# A nanobody against a HicA family toxin

A methionine projects from a loop of this bacterial HicA family toxin, part of an addiction module, offering a flexible nonpolar side chain beside two helices and a strand. The binder studied here is a nanobody directed at that surface. All structures and binding effects described are computed, not measured.

Target sequence: MSQRLPALNAREVERALAALGFEFHHQEGSHAVYKRAMDGKRIVVAKHGARSIPRGTLRAIIRQTGAPVEEFIANAR

Starting nanobody: QVQLVESGGGLVQAGGSLRLSCAASGFTVSDNNMRWYRQAPGKEREWVAAILAKDGSTYYADSVKGRFTISRDNAKNTVYLQMNSLKPEDTAVYYCNVIIILSPRRSKGYWGQGTQVTVSA

Predicted starting complex, target first:
Amino acid sequence: MSQRLPALNAREVERALAALGFEFHHQEGSHAVYKRAMDGKRIVVAKHGARSIPRGTLRAIIRQTGAPVEEFIANAR
Amino acid sequence: QVQLVESGGGLVQAGGSLRLSCAASGFTVSDNNMRWYRQAPGKEREWVAAILAKDGSTYYADSVKGRFTISRDNAKNTVYLQMNSLKPEDTAVYYCNVIIILSPRRSKGYWGQGTQVTVSA
Repeated sequence: MSQRLPALNAREVERALAALGFEFHHQEGSHAVYKRAMDGKRIVVAKHGARSIPRGTLRAIIRQTGAPVEEFIANAR
Repeated sequence: QVQLVESGGGLVQAGGSLRLSCAASGFTVSDNNMRWYRQAPGKEREWVAAILAKDGSTYYADSVKGRFTISRDNAKNTVYLQMNSLKPEDTAVYYCNVIIILSPRRSKGYWGQGTQVTVSA
């Protein structure tokens, strides 16, 4: 199975974050801030202008969640 | 109303096996993604395994792949973690978790009280 990341937009990322326990906290300019109560982790997602989240940014977001890439992707869809 | 109760922890020698159970009430296990986490002394709680509602697919942390198996019994509304080839590094309190999604931006996480697993050298 390929380890390449698919293209995900901000809405798909938000869906995966919710499935992993992150809740929207607030918007700061073009950036949405999500927090997870369990461990206090924060994830910042650039809101828009882009259809897809840049690959490097997506990889960093997934790493911050602690979930494997495959689970994150499954929750995004 | 939502409750998760873990059981099956204990003291085991390295190389041994344990099966943890997570009895759920107040929601249907098969309708929700179910996860196991663990927390060793002095460390942050870490993700261990997940079983997804939509297709029953399973995912594991690299540190436990090939040794641990998550499963569920829908008739008993229960999730299991079969832990084989246990190592002292697996010593932790193991927690069952469900995250119920209320809206695209809101979810609520529920946790059990945890069950202690201690693996002696």

Numbering runs sequentially along each chain, without an antibody scheme, and residues belong to the nanobody unless assigned to the target. At the outset, framework residues Tyr37 and Trp111 meet that methionine, target Met38. CDR3 covers target residues between Glu14 and Phe24, while CDR1 and CDR2 reach the target helix bearing Glu70 to Asn75. Each round edits the parent, the best design so far.

## 1. Arg35Lys/Asn97Val

In CDR1, Arg35 forms a salt bridge with target Glu71 and a hydrogen bond to the backbone of target Ala19. Asn97 in CDR3 has no steady partner. In the prediction, the change seems to help, and both edits enter the parent.

Lys35 keeps only the salt bridge, Val97 grazes target Met38, and Lys54 gains a hydrogen bond to the backbone of target Arg77. A nonpolar neighbour may suit the methionine, though this round cannot separate the edits.

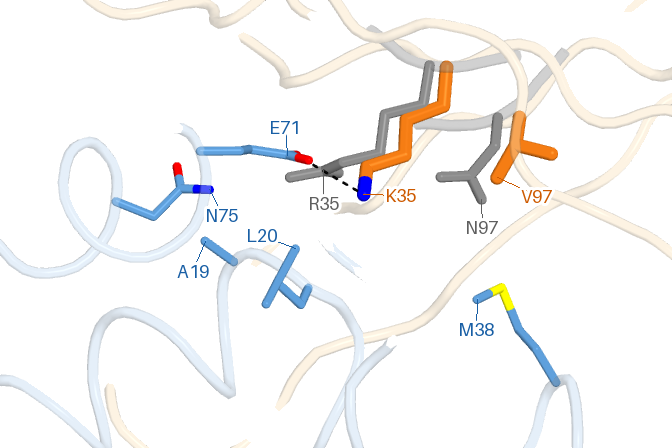
Arg35Lys/Asn97Val near target Ala19, Met38 and Glu71, with old side chains gray, new ones orange and target residues blue. Only one of the repeated predictions is pictured each time, with dashes for its possible hydrogen bonds; the text counts only contacts that most of the models share.

## 2. Tyr59Phe/Ser107Gly

Tyr59 in CDR2 rests on target Glu70 and Glu71, and Ser107 in CDR3 hydrogen-bonds to the target backbone at Ala18 and Phe22. Assessed against the target, the variant shows a predicted gain in affinity and becomes the parent.

Phe59 preserves the ring contacts, while Gly107 bonds backbone to backbone with target Phe22. Losing the serine side chain may let the chains fit more closely, but either edit could contribute.

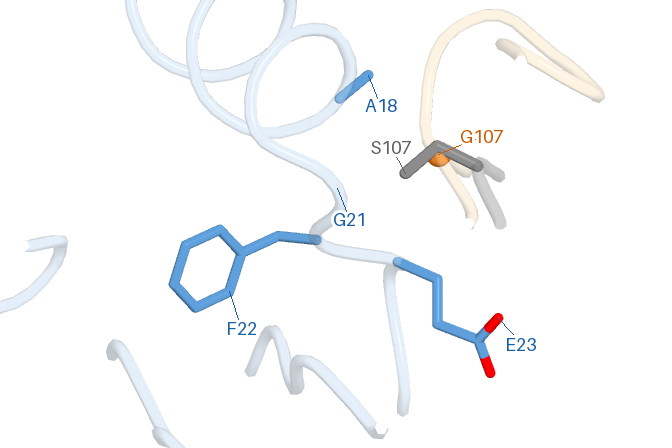
Ser107Gly beside target Ala18, Gly21, Phe22 and Glu23.

## 3. Asn33Thr/Ile101Phe

Asn33 in CDR1 hydrogen-bonds to target Asn75, and Ile101 in CDR3 lies against target Ala18 and Ala19. Predicted binding is sharply down, so the parent stays.

The nanobody shifts. Thr33 lacks the hydrogen bond, Phe101 meets target Arg15 and Ala18, and Lys35 loses its salt bridge. New framework contacts with target Glu71 apparently cannot compensate. The ring may be too bulky for its place against the helix.

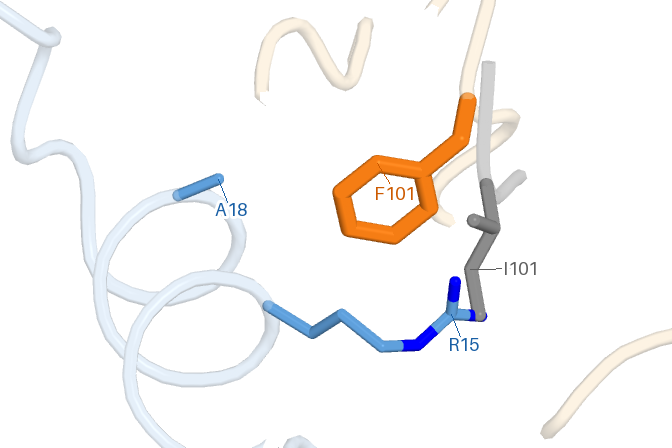
Ile101Phe with target Arg15 and Ala18, the old binder laid onto the new pose.

## 4. Ile99Leu/Arg105Tyr

Both positions lie in CDR3. Ile99 covers target Ala19, Leu20 and Gly21, while Arg105 makes a salt bridge with target Glu14 and pairs backbones with target Phe24. If tested, this variant is expected to come out far behind the parent, and it is dropped.

Leu99 now touches target Leu20 and Met38. Tyr105 still meets target Glu14, but without the salt bridge or backbone pairing. Both the lost polar bonds and the altered packing could be costly.

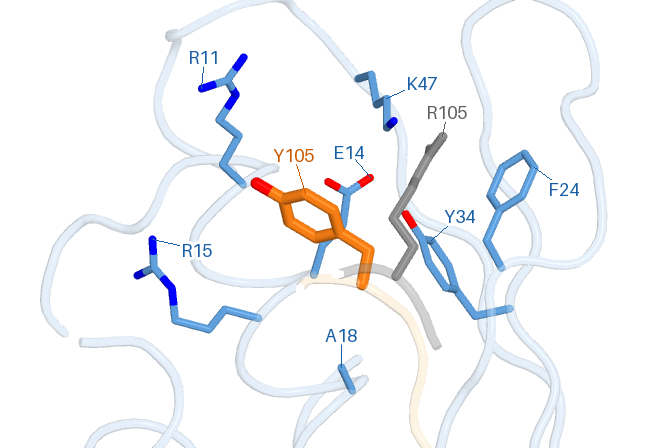
Arg105Tyr among target residues including Glu14, Phe24 and Lys47.

## 5. Asn33Trp

This edit replaces only Asn33, the hydrogen-bond partner of target Asn75. Modelled binding is much weaker than that of the parent, which is retained.

Trp33 keeps a bond to target Asn75 and adds packing, yet Leu52, Lys54 and Ile99 each lose a contact. The large indole probably makes room for itself at its neighbours' expense.

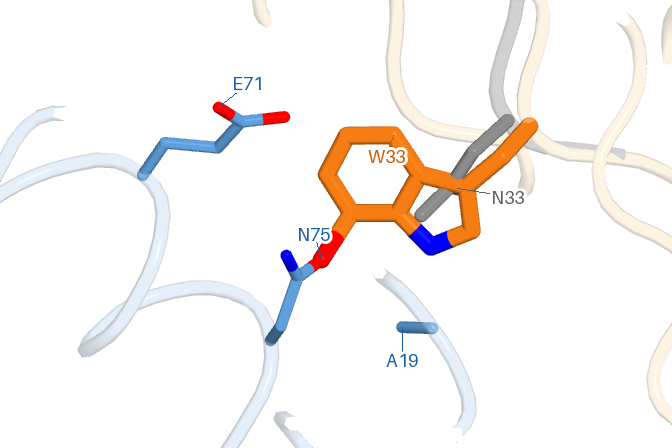
Asn33Trp near target Ala19, Glu71 and Asn75.

## 6. Ile101Leu/Arg106Tyr

Ile101 sits on target Ala18 and Ala19, and Arg106, also in CDR3, forms a salt bridge with target Glu23. In a word, the prediction is worse, and neither edit is kept.

Leu101 holds only target Ala18, and Tyr106 trades the salt bridge for a hydrogen bond. Leucine branches farther from the backbone than isoleucine and may fit the helix less well, although the lost charge is also a candidate here.

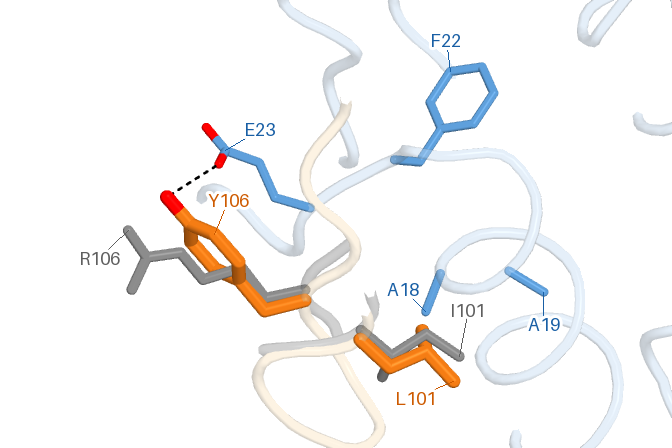
Ile101Leu/Arg106Tyr with target Ala18, Ala19, Phe22 and Glu23.

## 7. Leu52Tyr/Pro104Met

Leu52 in CDR2 nestles against target Ala74 and Asn75, while Pro104 in CDR3 skims target Glu14 and Ala18. The change seems to hurt predicted binding badly and is set aside.

Neither new side chain makes firm contact, and Lys54 loses its hydrogen bond to the backbone of target Ala74. Tyrosine may fit poorly in the leucine's place, and removing proline may loosen CDR3.

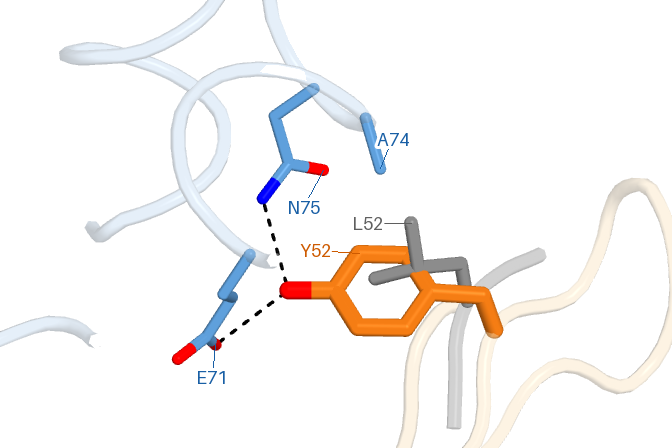
Leu52Tyr beside target Glu71, Ala74 and Asn75.

## 8. Leu52Lys

Leu52, in contact with target Ala74 and Asn75, now changes alone. The variant shows a computed loss in affinity, so leucine stays.

Lys52 reaches the same residues, but Lys54 again loses its bond to target Ala74. Since both replacements share this loss, a compact nonpolar residue at 52 plausibly helps position the loop.

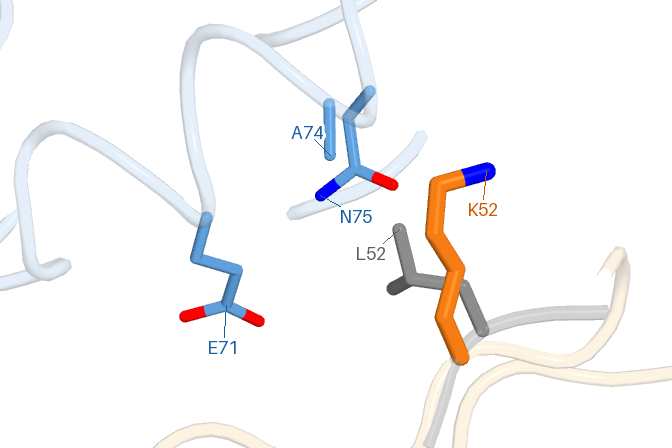
Leu52Lys beside target Glu71, Ala74 and Asn75.

## 9. Ile101Pro

Proline replaces the isoleucine lying over target Ala18 and Ala19. The computed call is that binding is down, and the parent stands.

Pro101 makes no lasting target contact. Its ring folds back onto the backbone, probably leaving the small nonpolar patch uncovered.

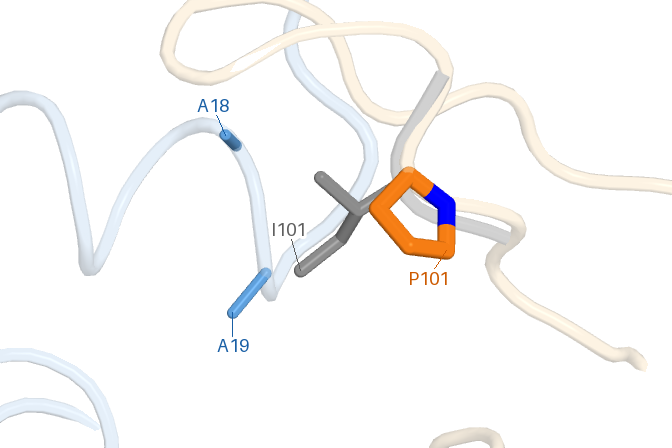
Ile101Pro with target Ala18 and Ala19.

## 10. Phe59Ile/Gly107Ser

Phe59 lies across target Glu70 and Glu71, and Gly107 pairs with the backbone of target Phe22. In a test, the variant is predicted to trail the parent by a wide margin, and it is discarded.

Ile59 only brushes target Ala74, and Ser107 bonds to the backbone of target Ala18 instead. Leu52, Lys54 and Arg106 also lose contacts. Both CDR2 and CDR3 appear disturbed, so the cost may be shared.

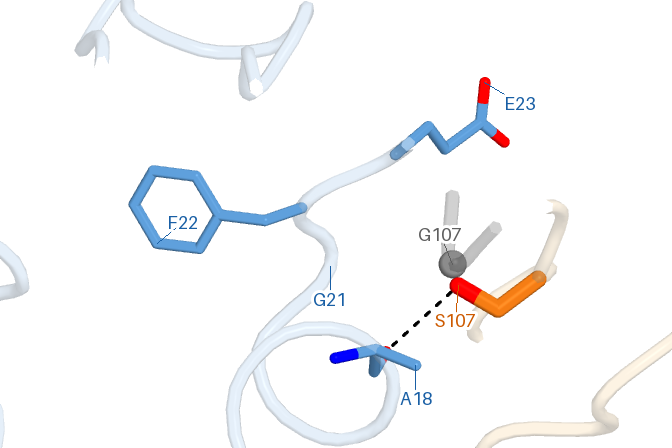
Gly107Ser near target Ala18, Gly21, Phe22 and Glu23.

## 11. Phe59Lys

A positive side chain replaces the ring resting on target Glu70 and Glu71. Its predicted binding is far weaker than the parent's, and Phe59 remains.

Lys59 forms no salt bridge with either glutamate and scarcely reaches target Ala74. Trp47 meets the glutamates instead, while Leu52, Lys54 and Arg105 lose contacts. Acidic side chains also have nonpolar stems, which here seem better served by a flat ring than by an opposite charge.

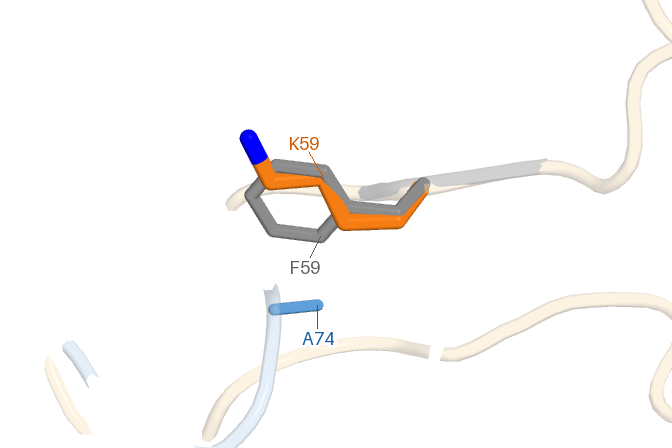
Phe59Lys with target Ala74, the old binder laid onto the new pose.

## 12. Ala50Leu/Arg106Gly

Ala50 in CDR2 lightly touches target Glu71, and Arg106 pairs with target Glu23. The predicted verdict is much worse, and both edits are dropped.

Leu50 presses on target Glu71, but Phe59 loses that contact and Leu52 parts from target Asn75, suggesting crowding. Gly106 gives up the salt bridge and may also make CDR3 too flexible.

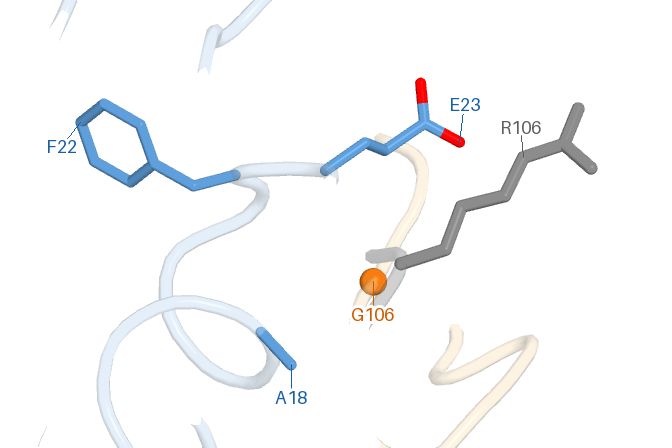
Arg106Gly near target Ala18, Phe22 and Glu23.

## 13. Lys35Arg

Lys35, salt-bridged to target Glu71, reverts to the starting residue. The change seems to help modelled binding, and Arg35 joins the parent.

The salt bridge persists, so the contacts do not explain the gain. The result hints that Val97 carried round 1, although the parent has changed since then.

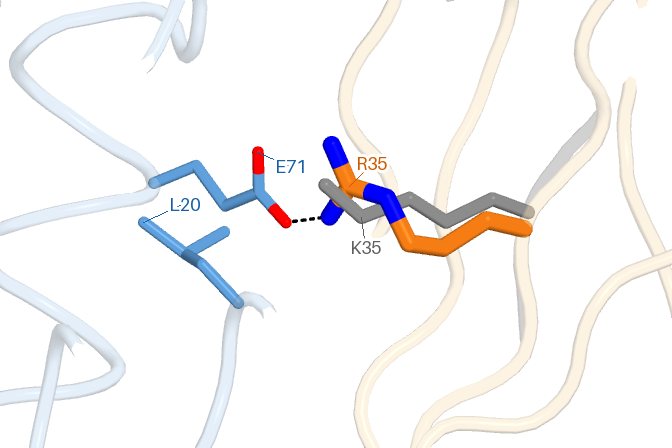
Lys35Arg with target Leu20 and Glu71.

## 14. Ile101Val/Ser103Gly

In this parent Ile101 touches target Ala18, while nearby Ser103 has no stable target contact. The variant registers a predicted gain in affinity, and both edits are carried forward.

Val101 holds target Ala18, which Gly103 just reaches. Asn33 gains a hydrogen bond to the backbone of target Ala19, and target Met38 receives packing from Val97 and a hydrogen bond to its backbone from Trp111. Together, the smaller residues may let the nanobody settle more snugly.

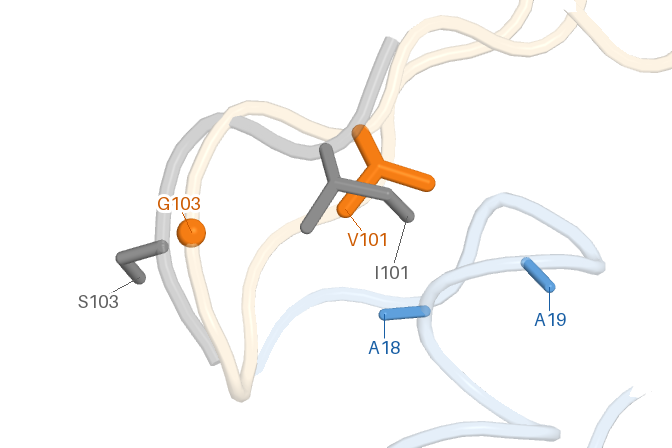
Ile101Val/Ser103Gly with target Ala18 and Ala19.

## 15. Arg106Tyr

Arg106, the salt-bridge partner of target Glu23, now changes alone. If tested, the variant is expected to come out about level with the parent, which is kept.

Tyr106 lies against target Glu23 and Phe24, and this packing may offset the lost charge pair. That points to Leu101 as the likelier liability in round 6, albeit in a different parent.

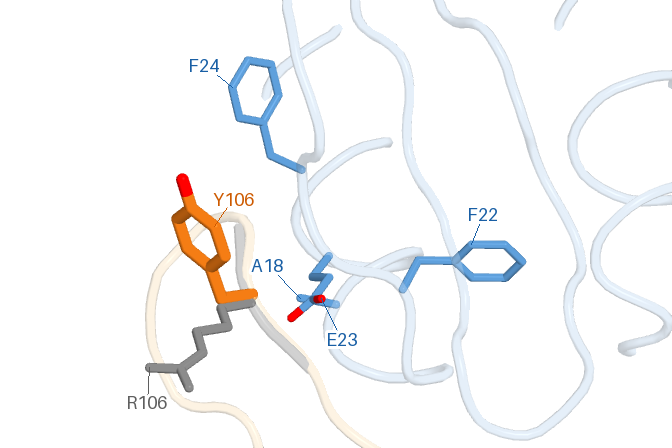
Arg106Tyr beside target Phe22, Glu23 and Phe24.

## 16. Arg106Tyr/Lys108His

Arg106 again starts paired with target Glu23, while Lys108 in CDR3 only grazes target Gly21. In a word, the prediction is neutral, and the parent is unchanged.

Tyr106 packs as before, and His108 makes glancing contacts with target Gly21, Glu23 and Ala37. Position 108 appears peripheral.

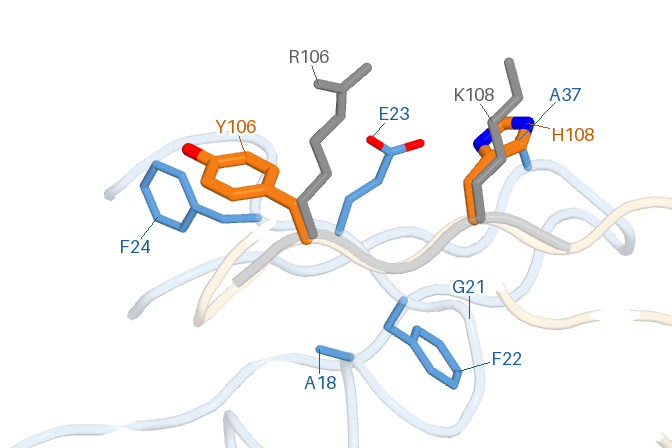
Arg106Tyr/Lys108His near target Gly21, Glu23, Phe24 and Ala37.

## The resulting design

The best design comes from round 14 and differs from the start by Tyr59Phe/Asn97Val/Ile101Val/Ser103Gly/Ser107Gly. It is predicted to bind far better than the starting nanobody, with a confidently modelled interface.

Final nanobody: QVQLVESGGGLVQAGGSLRLSCAASGFTVSDNNMRWYRQAPGKEREWVAAILAKDGSTFYADSVKGRFTISRDNAKNTVYLQMNSLKPEDTAVYYCVVIIVLGPRRGKGYWGQGTQVTVSA

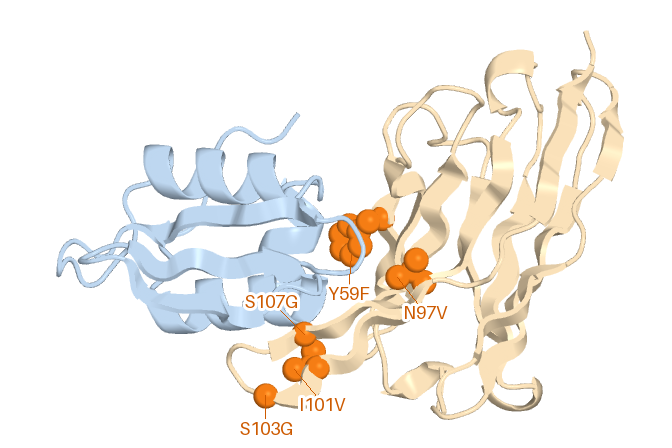
The final complex, with the target pale blue, the nanobody pale orange and side chains that differ from the start as orange spheres.

## What the target asks of a binder

Along the target helix from Glu70 to Asn75, the predictions favour an aromatic ring at binder position 59, leucine at 52, arginine over lysine at 35, and a small hydrogen-bonding asparagine at 33. The bond from Lys54 to the backbone of target Ala74 disappears in many losing variants and seems worth protecting. Target Met38 is met by the nonpolar surfaces of Tyr37, Val97 and Trp111.

In CDR3, the favoured designs place beta-branched residues at 99 and 101 over target Ala18 to Gly21, with glycines at 103 and 107. Arg105 pairs with target Glu14, and the backbones of Arg105 and Gly107 bond to target Phe24 and Phe22, respectively. Most of these preferences rest on paired edits. Position 106 accepts arginine or tyrosine, and 108 appears tolerant.

The predictions argue directly against tryptophan at 33, lysine at 52 or 59, and proline at 101, and less directly against added bulk at 50, 52 or 101. They favour side chains that fill their own place without displacing a neighbour's contacts.